User: How can a small helical protein grip a surface where acidic side chains lie among patches of hydrocarbon? The target is the recombinase RecA from Paracoccus, possibly just one domain of it.

Target sequence: MKIFVNSGSTATITATRDIVSGELVAEGALVGFAQADAAEGDLVAIVTEGVFQVDVLTATDVELGDVIYLDAGSLTTDATDTVRAGVAYSAGTSDGVTATVNVKINT

Starting minibinder: SSERDERIVEAIAKQVERGNLRAAYGFALALSPEFRERFLDPFFDAAQRGDEEAFGRVLEELARAVRSQ

In silico complex, binder last:
């Protein structure tokens, strides 16, 4: 019996709430960008690998390698009551509210 | 709670100005429970349709509600 299943670049999850296509969602410790809209209870495919340009809620600048967290649907530099989303793959200057950052997810 | 919610309102507004309703809805999910209960469904409906005007109207109502706390 082979132990290889697939590359792990996508996963199928059951939506625990209504989801808009392109949202970052969490399934336990796994995060992924929803490939389609989904109603609560529906199956939805999520992208679980890659580097994505996103806006991160942060009052301070982001440096390459900083940890980025997911607070429900909001990416943030504040770890409080969040799930780890990944790491900053680029620096980003904050305007006091958000910074645009390339984020490598699930790492 | 009201200061954090105000910062989230600012982040939502920034995304709406850029036409990125998906990201705007993502920030709305981090609102305090009382605001989520009132505003998430209208935000979702507008985002799903790509209706920036409807989304903006919901945002104005949210902003007023957050300020009144």

Model: It has to cover nonpolar groups while leaving charged ones with partners or water. Initially, binder helix 1 forms salt bridges from Arg4, Lys14 and Arg18 to target Asp71, Asp95 and Asp55, respectively. Helix 2 lies against the target's strands, and helix 3 reaches the loop around target Val20. All structures and shifts in affinity here are computed, and no measurement confirms them.

User: Taking the starting design as the parent, what does Phe27Trp/Phe44Gln do?

Model: It is expected to reduce affinity greatly. In the parent, Phe27 on helix 2 rests against target Asp55, Leu57 and Ser74, while Phe44 on helix 3 covers target Asp18, Ile19 and Val20. The variant cannot be placed reliably, so extra bulk at 27 and polarity at 44 are both suspects.

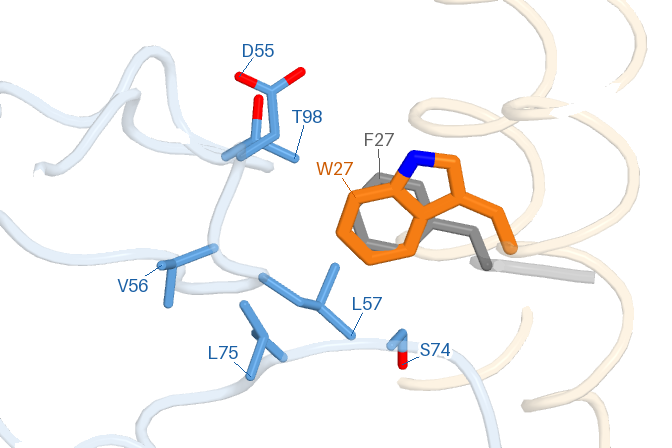
Phe27Trp near target Asp55, Leu57 and Ser74, with the old side chain gray, the new one orange and target residues blue. Here and below, any dashes link polar atoms that lie close in one sampled model; the discussion ignores those that don't recur across predictions.

User: What about Lys14Asn/Phe27Asp?

Model: A large drop in affinity is predicted, with no dependable binding geometry. Asparagine cannot keep Lys14's salt bridge to target Asp95, and aspartate at 27 would put a negative charge near target Asp55. Either could hurt.

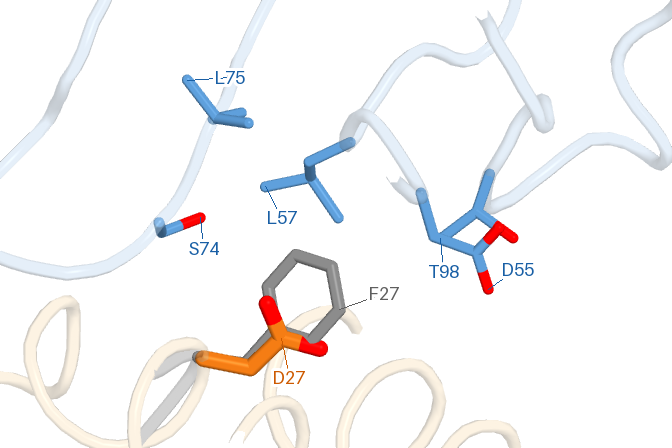
Phe27Asp, overlaid on the parent's pose, near target Asp55 and Leu57.

User: And Glu10Met/Lys14Thr/Phe27Met/Ala30Lys?

Model: This too is expected to reduce affinity sharply. Besides replacing Lys14 and Phe27, it alters Glu10, which leans on target Val97, and enlarges Ala30, which grazes target Asp71 and Ser74. The binding position becomes uncertain, and no single change can be blamed.

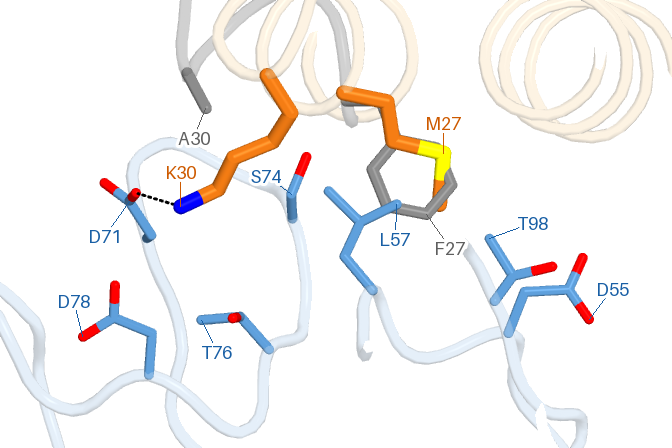
Phe27Met and Ala30Lys near target Leu57, Asp71 and Ser74.

User: What happens with Gln15Ser?

Model: It is expected to enhance affinity greatly, and the variant becomes the parent. Gln15 on helix 1 both presses against target Asp55 and hydrogen-bonds to it; serine keeps just the bond. Binder Arg18 gains a salt bridge to target Asp95 and a hydrogen bond to Thr98, and Lys14 nestles against target Asp95. The smaller residue may let its neighbors settle closer.

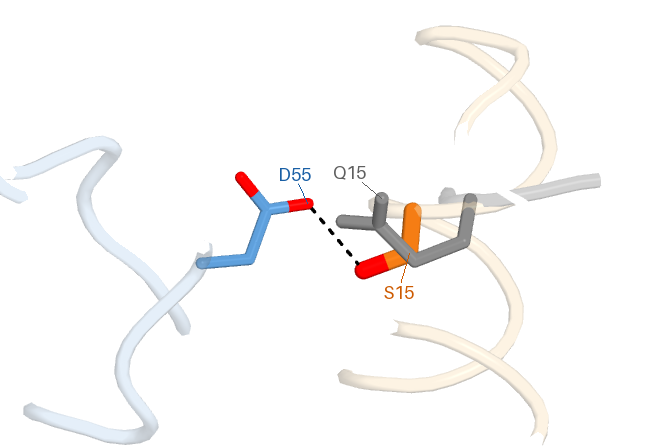
Gln15Ser beside target Asp55.

User: How does Leu29Tyr fare?

Model: Predicted affinity falls steeply. Leu29 on helix 2 touches target Arg17 and Gly73, whereas tyrosine retains only Arg17, and binder Phe44 loses target Ile19. The long, rigid side chain probably fits poorly here and disturbs the neighboring patch.

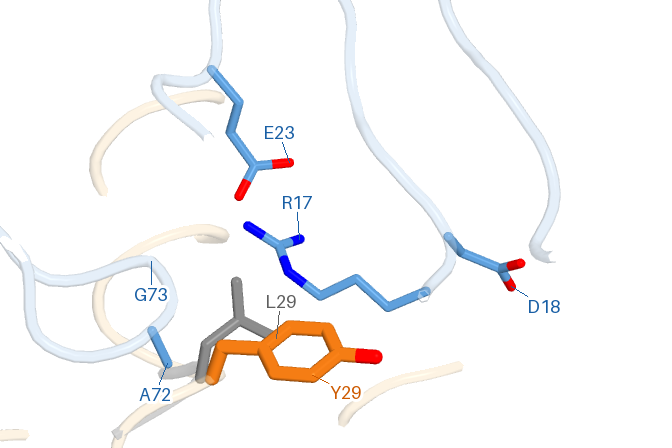
Leu29Tyr near target Arg17 and Gly73.

User: What about Asn20Met, in the loop after helix 1?

Model: On this parent, it is expected to reduce affinity greatly. Asn20 only brushes target Asp55, and methionine finds no lasting partner. Binder Ser15 loses its bond to target Asp55, and Arg18 its links to target Asp95 and Thr98, suggesting an indirect effect on how helix 1 sits.

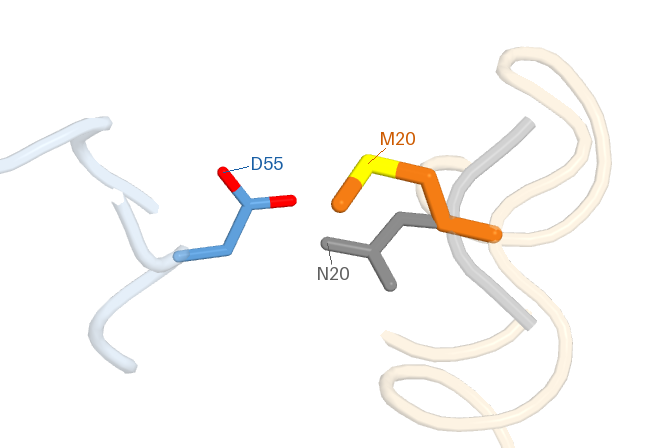
Asn20Met near target Asp55.

User: What comes of Arg4Lys/Ala23Gln?

Model: The pair is expected to enhance affinity, and both changes pass into the parent. Lysine preserves the salt bridge to target Asp71. On helix 2, Ala23 merely touches target Asp55, while glutamine also reaches Val54 and hydrogen-bonds to the Asp55 backbone. That amide is a plausible source of the gain, though neither change appears alone.

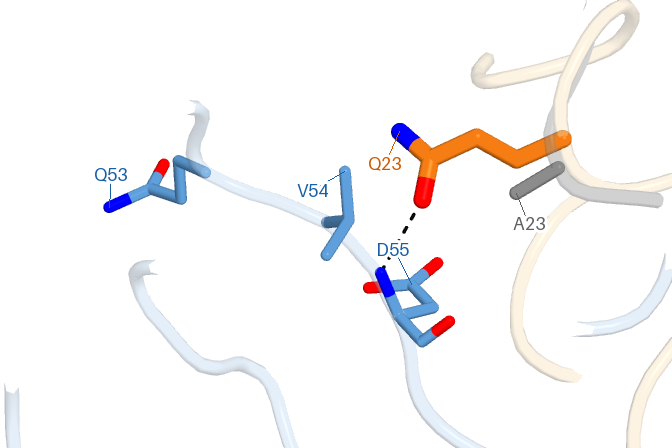
Ala23Gln beside target Val54 and Asp55.

User: And Tyr25Glu/Phe44Trp?

Model: The prediction is a large loss of affinity. Tyr25 on helix 2 lies over target Val20 and Glu23; glutamate gives up that cover and brings like charges together. Tryptophan at 44 keeps only target Val20 of phenylalanine's partners. Repulsion and poorer shape may both contribute.

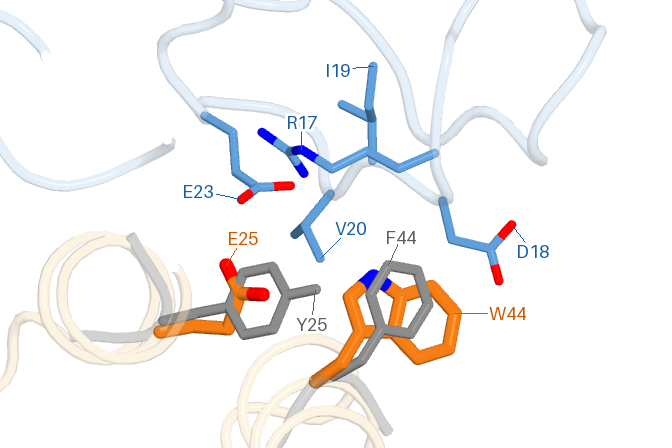
Phe44Trp and Tyr25Glu near target Asp18, Ile19, Val20 and Glu23.

User: What does Ala11Arg/Gly26Gln/Phe27Gln/Ala47Ile give?

Model: Affinity is expected to drop sharply, and no convincing complex emerges. Binder Gly26 sits close enough to target Ser74 for a hydrogen bond between backbones. Ala11 skims target Leu57, Val97 and Thr98, and Ala47 skims Val20. Enlarging all three could crowd the interface just as the Phe27 ring disappears.

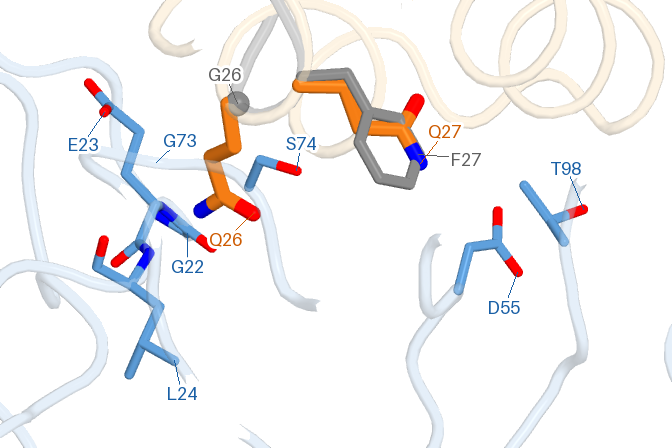
Phe27Gln and Gly26Gln, overlaid on the parent's pose, near target Asp55, Gly73 and Ser74.

User: Suppose the round is Lys14Gln/Ser15Gln/Gln23Ser/Glu60Arg?

Model: That is expected to reduce affinity greatly. Gln14 hydrogen-bonds to target Asp95 and Thr98 but forfeits the salt bridge. Ser23 no longer holds target Val54 or Asp55, and position 15 regains the glutamine that scored worse than serine. Position 60, on helix 4, stays off the interface. Several losses probably add up.

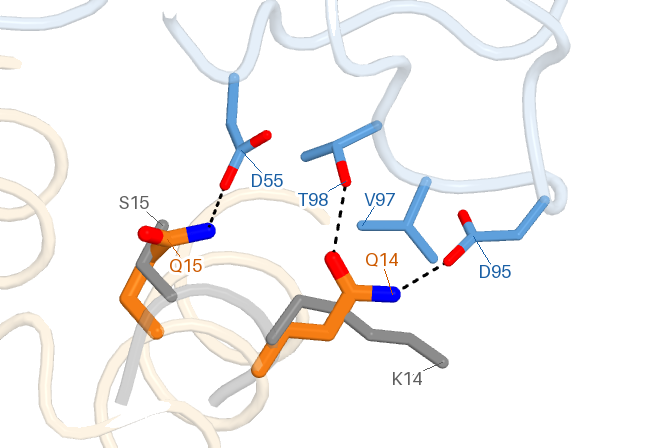
Lys14Gln and Ser15Gln near target Asp55, Asp95 and Thr98.

User: How about the nonpolar pair Ala11Val/Phe44Ile?

Model: Modelled affinity is far lower, and the binder's placement is unresolved. Valine may crowd the space by target Leu57 and Val97, or branched isoleucine may fail to cover target Asp18, Ile19 and Val20 as a flat ring does.

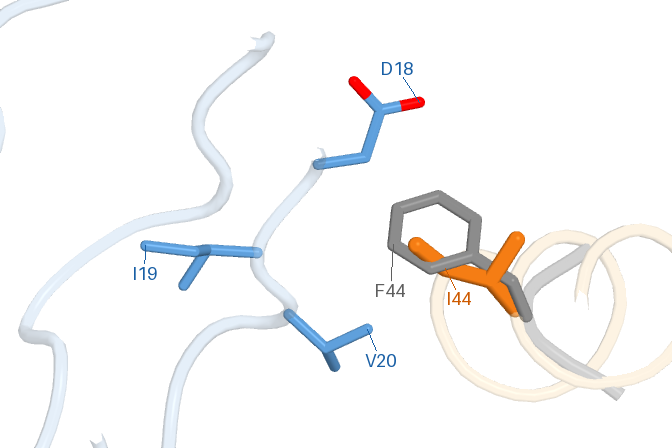
Phe44Ile near target Asp18, Ile19 and Val20.

User: What does Ala47Gly do?

Model: It is expected to reduce affinity. Ala47 on helix 3 only grazes target Val20, yet without its methyl group binder Arg22 loses Val20 and Phe44 loses target Ile19. Glycine tends to loosen helices, which could explain these wider effects.

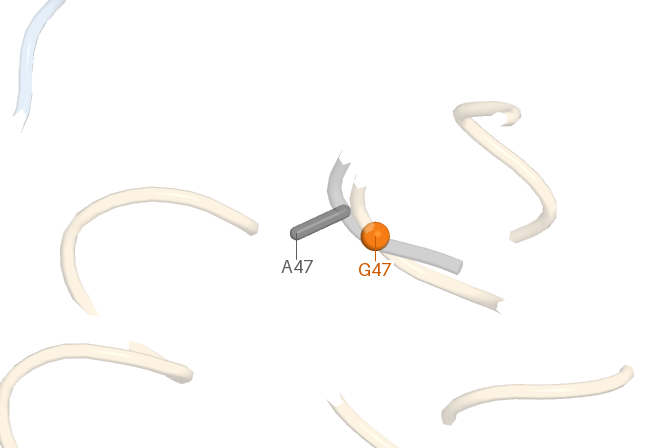
Ala47Gly, with no target residue close enough to be drawn.

User: And Arg18His/Arg22Lys/Gln23Leu/Gln48Glu?

Model: Lower affinity is predicted. His18 has a hydrogen bond to target Asp55 where arginine had a salt bridge. Leu23 touches target Val54 but cannot bond to the Asp55 backbone. On helix 3, Glu48 replaces a hydrogen bond to target Asp37 with like-charge contact. Lys22 keeps arginine's contacts with target Val20 and Ser21, making it the least obvious suspect.

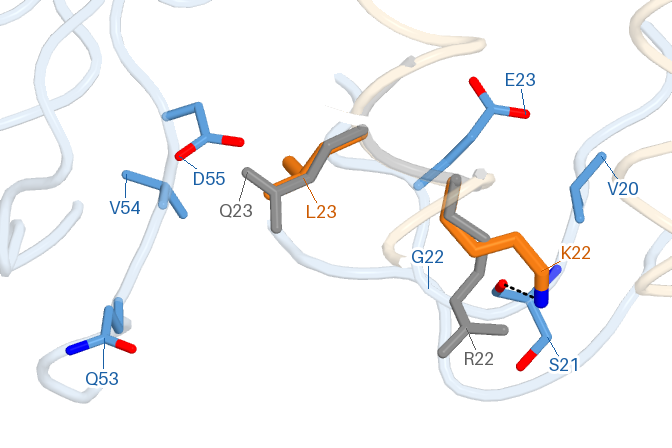
Arg22Lys and Gln23Leu near target Val20, Ser21, Val54 and Asp55.

User: What about Gln23Arg alone?

Model: It is expected to reduce affinity greatly. Arginine leaves target Val54 and Asp55 to bond with the Gln53 backbone. Binder Arg22 gains a salt bridge to target Asp37, but Arg18 loses its bond to target Thr98. Even beside an aspartate, glutamine's reach and geometry seem to matter more than positive charge.

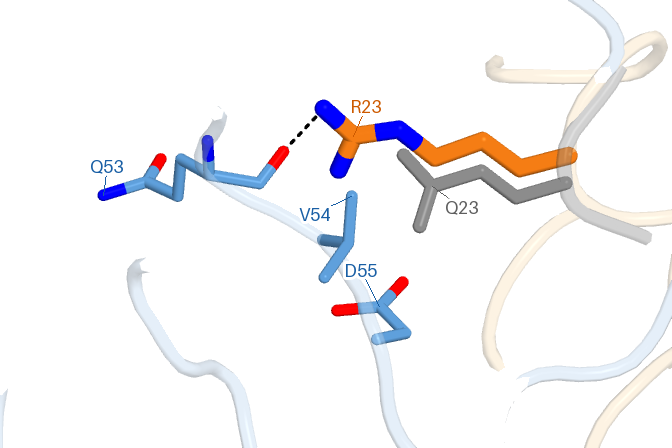
Gln23Arg near target Gln53, Val54 and Asp55.

User: How does Ala11Thr/Gly26Tyr/Leu29Asp/Phe44Lys turn out?

Model: A severe loss of affinity is predicted, without a trustworthy pose. Tyrosine adds bulk where Gly26 meets the target Ser74 backbone, and threonine enlarges position 11. Charges replace the nonpolar contacts of Leu29 with target Gly73 and Phe44 with target Ile19. Their effects cannot be separated.

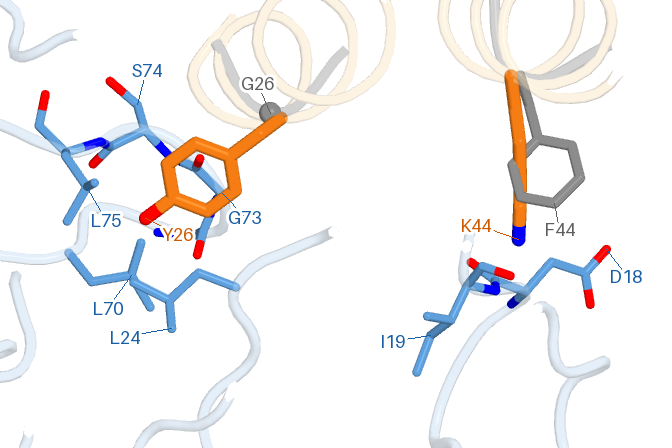
Gly26Tyr and Phe44Lys, overlaid on the parent's pose, near target Asp18, Ile19 and Ser74.

User: What happens with Arg7Met/Arg18Lys/Asn20Met/Ala63Arg?

Model: The set is expected to enhance affinity, and all four changes are carried forward. Arg7 on helix 1 touches target Leu57, while methionine spreads over Leu57, Thr58, Ala59 and Val97, a largely nonpolar patch suited to its flexible chain. Lys18 keeps the salt bridge to target Asp55 and bonds to Thr100 instead of Thr98. Binder Gln23 gains another bond to target Asp55 while losing Val54, and Ser15 loses its bond. Met20 and Arg63 make no steady contact.

Met7 is an appealing explanation, but it is not isolated. The contacts do not explain why Asn20Met, harmful alone, is tolerated here.

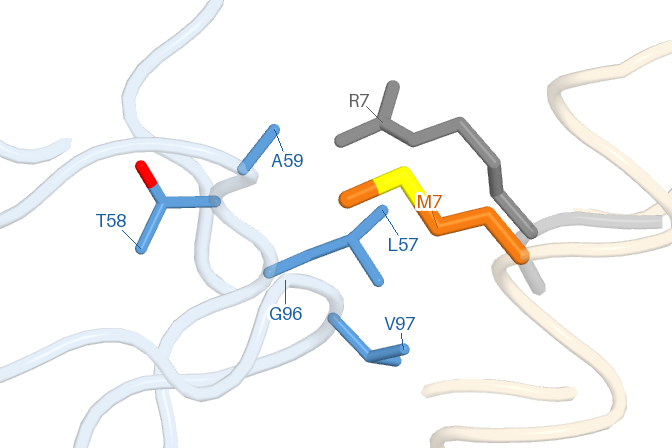
Arg7Met near target Leu57, Thr58, Ala59 and Val97.

User: And Lys4Asn/Phe44Lys?

Model: These are expected to reduce affinity. Asn4 loses the salt bridge to target Asp71. Lys44 gains one to target Asp18 and still touches Val20, but abandons Ile19. The new ion pair, and added contacts around target Val20, apparently fail to repay the losses.

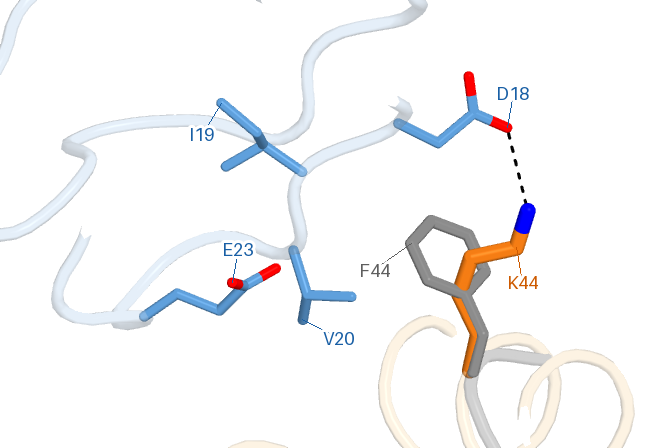
Phe44Lys near target Asp18, Ile19 and Val20.

User: What about Met7Arg/Tyr25Phe/Phe27Tyr/Phe44Ile?

Model: Computed affinity drops a long way. Arg7 only skims target Leu57 and Val97, and Ile44 only skims Asp18 and Val20. Tyr27 bonds to the target Asp55 backbone but loses Leu57. Phe25 keeps target Glu23 and adds Val20, so thinner nonpolar contact at the other three positions is the likelier cause.

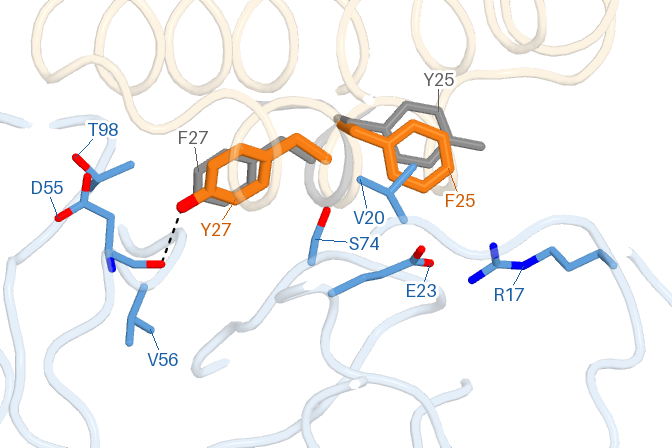
Phe27Tyr and Tyr25Phe near target Val20, Glu23, Asp55 and Ser74.

User: What does Met7His/Arg22Leu/Gly26Gln/Ala30Val do?

Model: It is expected to reduce affinity greatly. His7 retains only a glancing contact with target Val97. The others add contacts: Leu22 with target Gly22 and Glu23, Gln26 with Glu23 and Gly73, and Val30 with Asp71 and Ser74. Position 26 keeps its backbone bond, but binder Tyr25 loses target Glu23 and Leu29 loses target Gly73. The added bulk may displace existing contacts, compounding the loss of methionine.

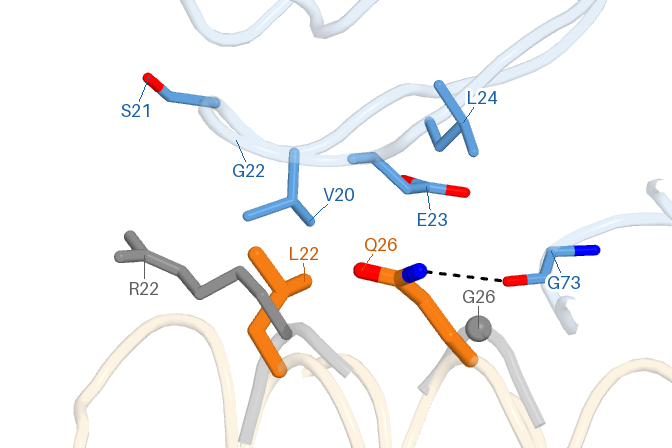
Gly26Gln and Arg22Leu near target Val20, Glu23 and Gly73.

User: Which design comes out best overall, and what does this target want?

Model: The best carries Arg4Lys/Arg7Met/Gln15Ser/Arg18Lys/Asn20Met/Ala23Gln/Ala63Arg. Its interface is modelled confidently, and its predicted affinity is far above the starting design's.

Final sequence: SSEKDEMIVEAIAKSVEKGMLRQAYGFALALSPEFRERFLDPFFDAAQRGDEEAFGRVLEELRRAVRSQ

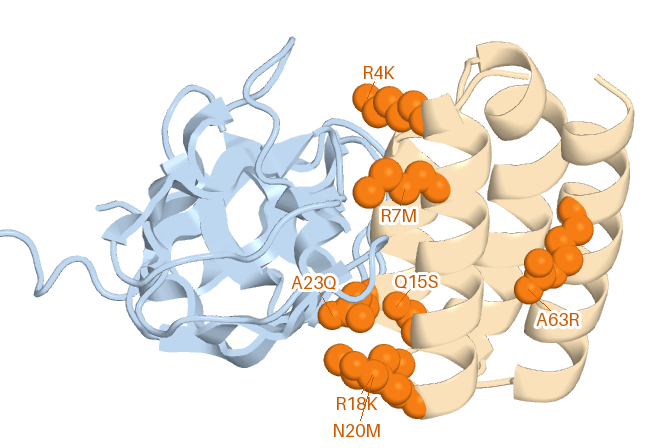
The final complex, with the target pale blue, the binder pale orange and side chains that differ from the start as orange spheres.

The predictions favor well-fitted nonpolar contacts: binder Met7 over target Leu57 and Val97, Phe27 against Leu57 and Ser74, Leu29 by Gly73, and Phe44 across Asp18, Ile19 and Val20. They favor positive side chains at binder positions 4, 14 and 18, facing target Asp71, Asp95 and Asp55. Near target Asp55, they prefer a small serine at 15 and glutamine at 23. Binder Gly26 and alanines at 11, 30 and 47 suit close approaches.

They disfavor tyrosine at 29, arginine at 23 and glycine at 47, each examined singly, as well as methionine at 20 introduced alone. The evidence is less direct, coming from combined changes, against replacing either phenylalanine, enlarging the small residues, or placing acidic side chains opposite target Glu23, Asp37 and Asp55.